The starting design was an antibody Fv modelled against a helix-turn-helix domain-containing protein from Morganellaceae.

Target sequence: MKSNPYPVSVLIGKKIHCIRKEKGITGDKLARMLNISQQQVSRYERGINQITVDCLFKISEILDVELIELLGIEQEKLPFDYVFDHMNLLVVNKL

Starting Fv: VH: QVQLQQSGAELMKPGASVKISCKATGYISTKSFAEWVKQRPGHGLEWIGEIFPKLGTTHYNEKFKGKATFTADKSSNTAYMQLSSLTSEDSAVYYCARDGFYYSPDIDYWGQGTSVTVSS VL: DIKMTQSPSSMYASLGERVTITCKASQDISNYLNWFQQKPGKSPKTLIYRASNLEDGVPSRFSGSGSGQDYSLTISSLEYEDMGIYYCLQSLSIPFTFGSGTKLEIK

With each chain numbered sequentially, the interface centred on the target helix bearing Lys29, Arg32 and Met33. Heavy-chain Glu35 and Glu50 formed salt bridges with target Arg32, heavy-chain Asp99 with target Lys29, and heavy-chain Lys31 with target Asp64. Heavy-chain Phe33 lay across the helix, while heavy-chain Phe52 and Leu55 reached target Ile62. All structures and binding effects were model predictions, and experiments might disagree.

## Mutant 1

Heavy-chain p.Lys31Arg + p.Phe33Trp + p.Phe101Ile + p.Tyr102Gln greatly reduced predicted binding. No reliable pose emerged. Tryptophan may have crowded the target helix where Phe33 had fitted, although its effect was not isolated.

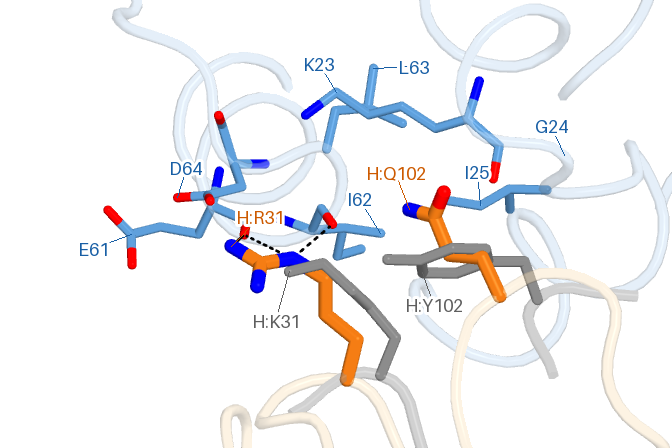
Heavy-chain p.Lys31Arg + p.Tyr102Gln near target Lys23 and Asp64, with old side chains gray, new ones orange and target residues blue. Dashes in these pictures mark polar contacts in a single prediction; the discussion ignores those that don't recur across predictions.

## Mutant 2

Heavy-chain p.Phe33Tyr + p.Phe52Trp + p.Pro105Trp with light-chain p.Leu92Tyr came out behind in the prediction. Its placement was uncertain. Both replaced phenylalanines had touched target Met33, where larger rings may have been hard to accommodate.

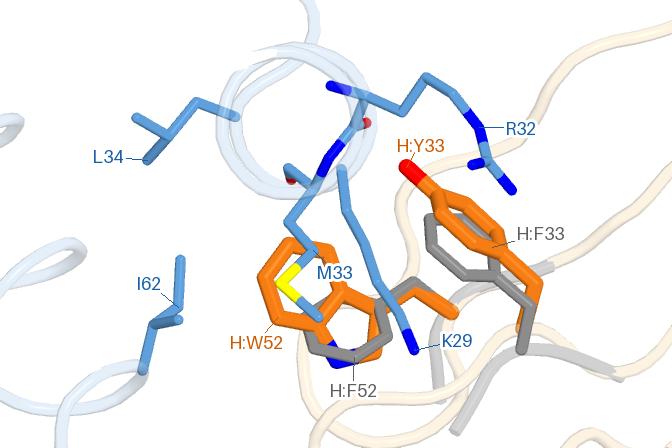
Heavy-chain p.Phe33Tyr + p.Phe52Trp, laid onto the earlier pose, near target Arg32, Met33 and Ile62.

## Mutant 3

With heavy-chain p.Lys31Met + p.Thr57Tyr + p.Asp99Trp and light-chain p.Phe96Trp, predicted binding fell sharply. The complex could not be modelled confidently. Removing the charges that had paired with target Asp64 and Lys29 was a plausible cause, as was the added bulk.

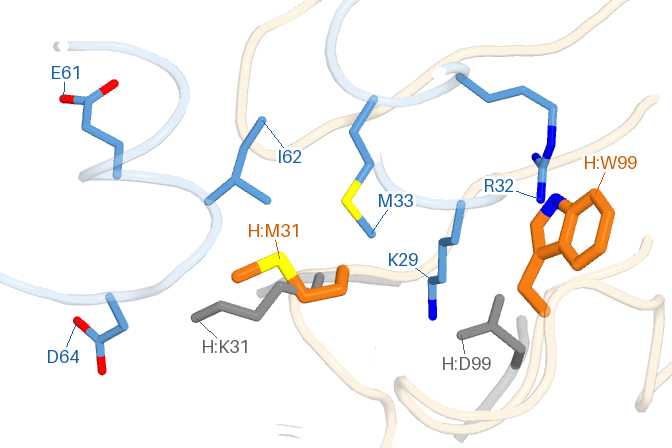
Heavy-chain p.Lys31Met + p.Asp99Trp near target Lys29 and Asp64.

## Mutant 4

Heavy-chain p.Phe101Tyr + p.Tyr102Arg + p.Ser104Asp + p.Pro105Gly left predicted binding essentially unchanged. Of these CDR-H3 residues, only Tyr102 had steadily touched the target, at Lys23 and Gly24, and none of the replacements did. Hydrogen bonds from heavy-chain Lys31 and Tyr103 also lapsed, suggesting that these contacts mattered little. The starting design remained the incumbent.

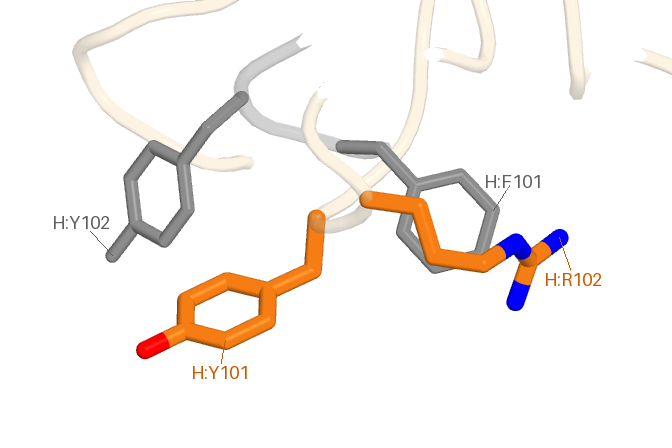
Heavy-chain p.Phe101Tyr + p.Tyr102Arg, with the old binder laid onto the new pose and no target residue near enough to draw.

## Mutant 5

Heavy-chain p.Phe33Trp + p.Lys54Leu finished far behind in the prediction. Again there was no dependable pose. Leucine could not reproduce a lysine side-chain hydrogen bond to the backbone of target Glu61, but the tryptophan shared with mutant 1 also pointed to limited room at position 33.

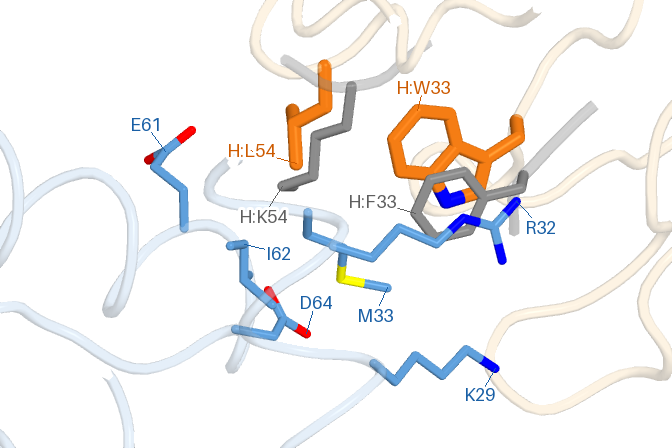
Heavy-chain p.Phe33Trp + p.Lys54Leu near target Arg32, Met33 and Glu61.

## Mutant 6

Heavy-chain p.Leu55Phe + p.Tyr103Ser improved predicted binding. Phe55 kept the contact with target Ile62 and added target Lys58, probably because its ring covered more of that helix. Ser103 hydrogen-bonded to the backbone of target Lys23, replacing the tyrosine's backbone bond to Gly24.

Elsewhere, heavy-chain Tyr102 gained a hydrogen bond to target Asp64 and light-chain Tyr32 met target Thr26, while heavy-chain Lys54 lost its bond to target Glu61. Both mutations were carried forward, their separate contributions unresolved.

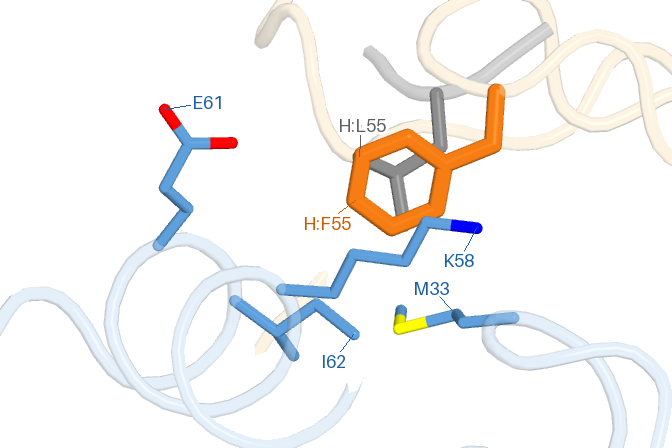
Heavy-chain p.Leu55Phe near target Lys58 and Ile62.

## Mutant 7

Predicted binding was reduced by heavy-chain p.Phe33Met + p.Asp106Gln. Methionine only grazed the target helix that the ring had covered. Gln106 hydrogen-bonded to target Arg32 instead of forming the incumbent's salt bridge with Lys29, and heavy-chain Glu35 lost its bridge to that arginine. Both packing and charge pairing appeared to suffer.

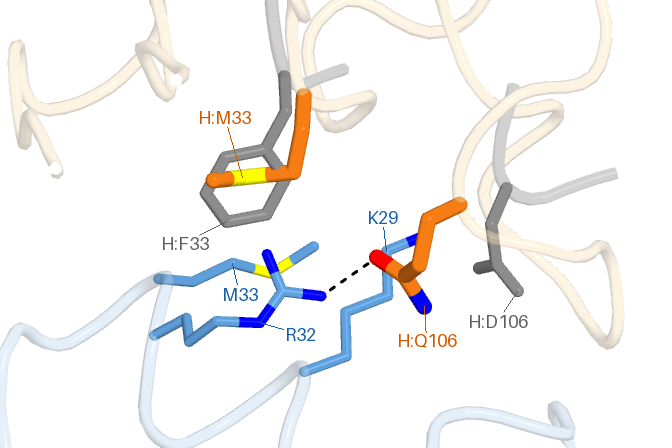
Heavy-chain p.Phe33Met + p.Asp106Gln near target Lys29, Arg32 and Met33.

## Mutant 8

Heavy-chain p.Lys31His + p.His59Asn + p.Tyr102Trp with light-chain p.Phe96Lys trailed the incumbent in the prediction. His31 and Asn59 hydrogen-bonded to the target backbone, but target Asp64 lost its bonds to positions 31 and 102. Light-chain Lys96 also brought a positive charge close to target Arg32, which was probably repulsive.

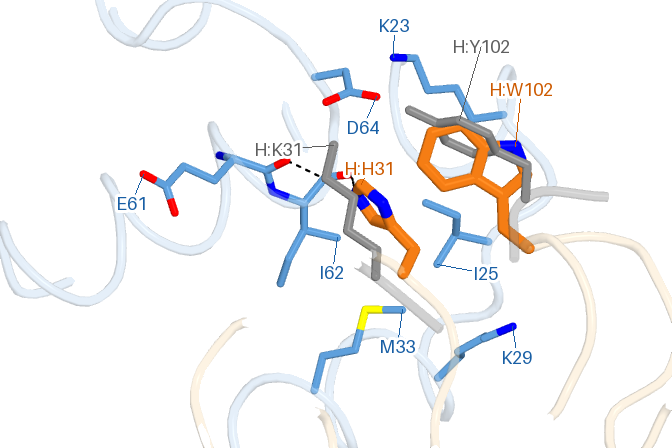
Heavy-chain p.Lys31His + p.Tyr102Trp near target Lys23, Ile62 and Asp64.

## Mutant 9

Heavy-chain p.Glu50Asp + p.Phe52Val + p.Phe55Tyr with light-chain p.Ser93Lys lowered predicted binding. Asp50 still paired with target Arg32, Val52 still touched target Met33, and Lys93 gained contact with target Asp28. Tyr55, however, traded target Ile62 for Met33. Thinner hydrophobic coverage might have outweighed the gains.

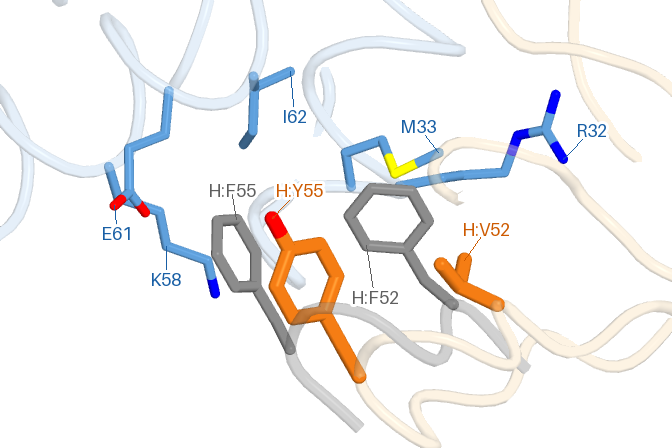
Heavy-chain p.Phe52Val + p.Phe55Tyr near target Met33, Lys58 and Ile62.

## Mutant 10

Heavy-chain p.Phe52Trp + p.Asp106Tyr caused a large drop in predicted binding. Trp52 reached target Ile62 as well as Met33, but heavy-chain Phe55 lost its hold on that isoleucine, as though displaced. Tyr106 gave up the salt bridge with target Lys29 and found no lasting contact.

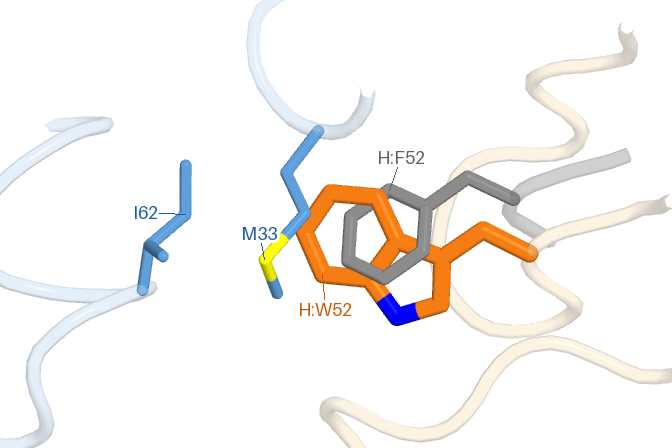
Heavy-chain p.Phe52Trp near target Met33 and Ile62.

## Mutant 11

The prediction placed heavy-chain p.Glu50Asp + p.Ser103Leu behind the incumbent. Leucine rested against target Lys23 without the serine's hydrogen bond. Asp50 kept its salt bridge with target Arg32, but heavy-chain Glu35 did not, so the shorter acid may have unsettled this cluster.

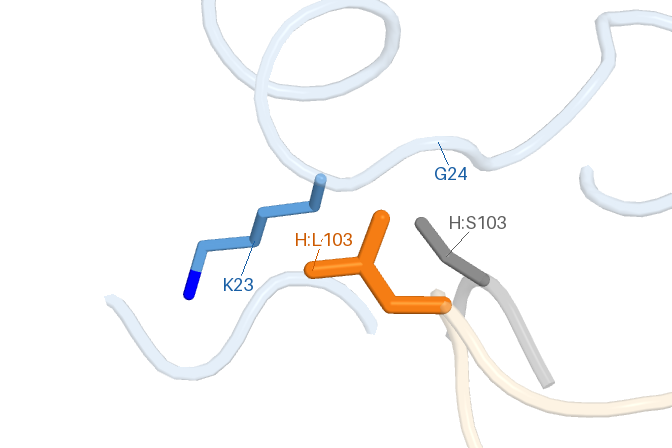
Heavy-chain p.Ser103Leu near target Lys23 and Gly24.

## Mutant 12

Heavy-chain p.Phe55Leu + p.Ser103Tyr with light-chain p.Tyr32Ser + p.Leu92Tyr reduced predicted binding. The heavy-chain mutations undid mutant 6, yet Leu55 touched target Lys58 and Ile62, and Tyr103 hydrogen-bonded to the backbone of target Glu22. Light-chain Ser32 lost target Thr26, and Tyr92, like the leucine, only brushed target Asp28. The contacts singled out no cause.

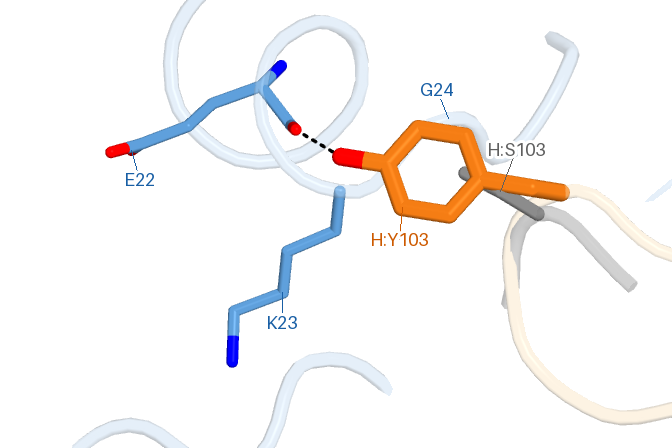
Heavy-chain p.Ser103Tyr near target Glu22, Lys23 and Gly24.

## Mutant 13

Heavy-chain p.Glu50Asp + p.Phe55Arg came out behind in the prediction. Arg55 hydrogen-bonded to the backbone of target Met33, but left Ile62 and sat near the like charge of Lys58, a seemingly poor exchange. Asp50 stayed paired with target Arg32 while heavy-chain Glu35 lost its bridge, as in mutant 11 but not mutant 9.

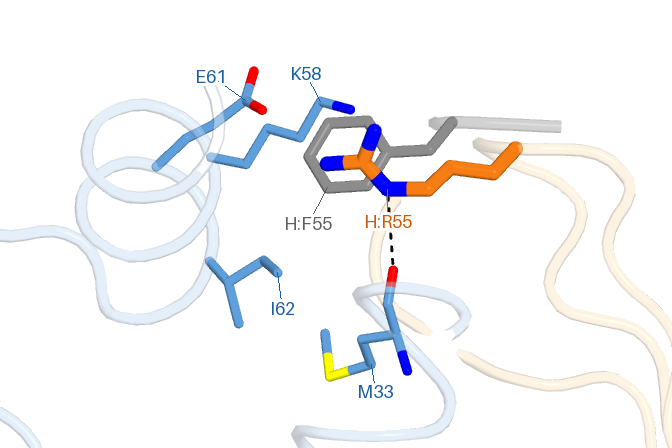
Heavy-chain p.Phe55Arg near target Met33, Lys58 and Ile62.

## Mutant 14

Heavy-chain p.Thr57Ser + p.Tyr102Ile + p.Asp106Glu with light-chain p.Ile94Leu came out ahead in the prediction. Glu106 paired with target Arg32 rather than Lys29, perhaps through its longer reach. Ser57 hydrogen-bonded to the backbone of target Met33, whereas threonine had leaned on Asn35. Light-chain Leu94 preserved the packing against target Arg32.

Ile102 kept none of the tyrosine's contacts with target Lys23, Ile25 and Asp64, which thus seemed dispensable. No single mutation could be credited, and all four entered the new incumbent.

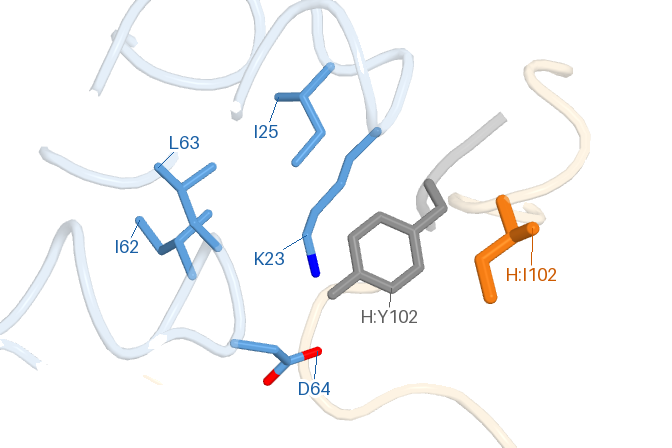
Heavy-chain p.Tyr102Ile near target Lys23, Ile25 and Asp64.

## Mutant 15

Under heavy-chain p.Phe52Leu + p.Ser57Leu + p.Phe101Leu + p.Glu106Arg, predicted binding was greatly reduced. No trustworthy pose was obtained. Reversing the charge that had paired with target Arg32 was a likely liability, although the leucines also replaced residues touching target Met33 and Ile25.

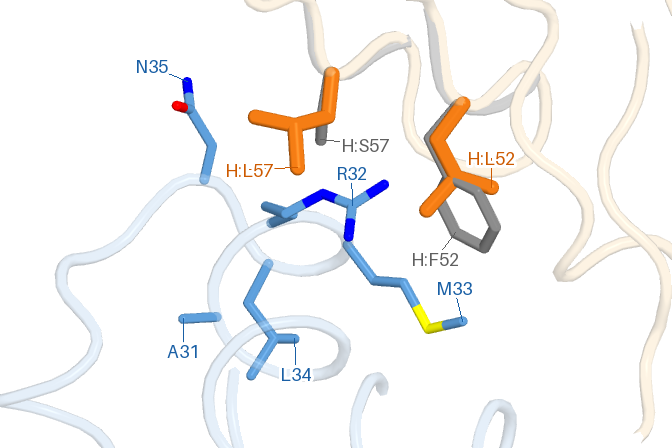
Heavy-chain p.Phe52Leu + p.Ser57Leu, laid onto the earlier pose, near target Met33 and Asn35.

## Mutant 16

Heavy-chain p.Ser32Ile + p.Pro105Gly fell far behind in the prediction. Neither position had steadily touched the target, and Gly105 merely skimmed target Arg32, so the contacts did not explain the loss. Because mutant 4 had tolerated this glycine in another background, isoleucine may have distorted CDR-H1 beside Phe33.

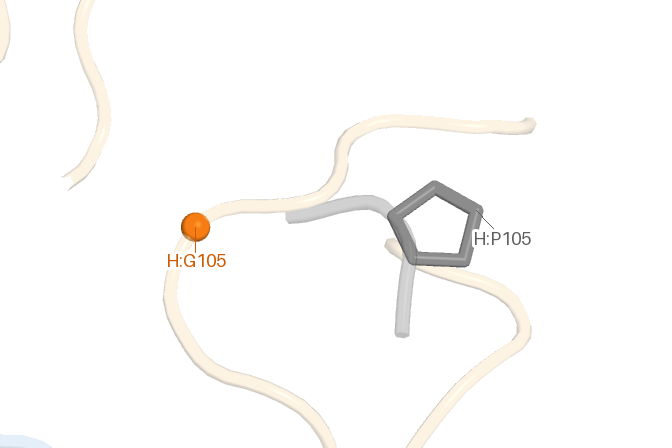
Heavy-chain p.Pro105Gly, with the old binder laid onto the new pose and no target residue near enough to draw.

## Final design and target preferences

Mutant 14 was the best overall, far ahead of the starting design in predicted binding, with a moderately confident interface. It carried heavy-chain p.Leu55Phe + p.Thr57Ser + p.Tyr102Ile + p.Tyr103Ser + p.Asp106Glu and light-chain p.Ile94Leu.

Final Fv: VH: QVQLQQSGAELMKPGASVKISCKATGYISTKSFAEWVKQRPGHGLEWIGEIFPKFGSTHYNEKFKGKATFTADKSSNTAYMQLSSLTSEDSAVYYCARDGFISSPEIDYWGQGTSVTVSS VL: DIKMTQSPSSMYASLGERVTITCKASQDISNYLNWFQQKPGKSPKTLIYRASNLEDGVPSRFSGSGSGQDYSLTISSLEYEDMGIYYCLQSLSLPFTFGSGTKLEIK

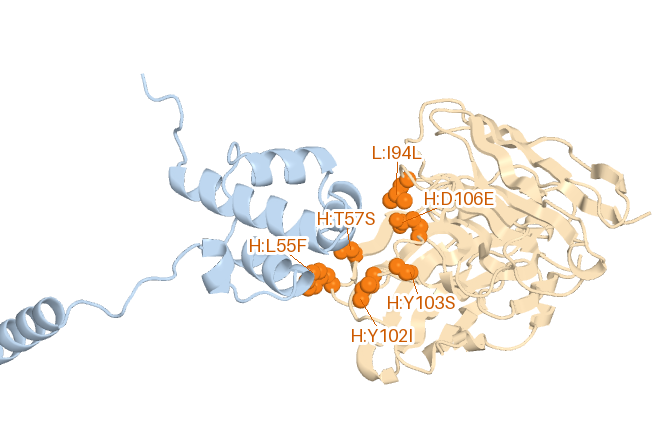
The final complex, with the target pale blue, the binder pale orange and side chains differing from the start as orange spheres.

Although mutations were only tested in combination, the predictions favored acids around the target's basic helix: heavy-chain Glu35, Glu50 and Glu106 for target Arg32, and heavy-chain Asp99 for target Lys29. Heavy-chain Lys31 complemented target Asp64. They also favored phenylalanine at heavy-chain 33, 52 and 55, covering target Met33, Ile62 and neighbouring side chains, and a small polar residue at heavy-chain 57, beside the target backbone. Heavy-chain 102 appeared permissive.

The predictions disfavored mutants that replaced heavy-chain Phe33 or Phe52 with larger or smaller residues, shortened Glu50, removed the acid at 99 or 106, enlarged Ser32, or placed positive charge beside target Arg32 or Lys58.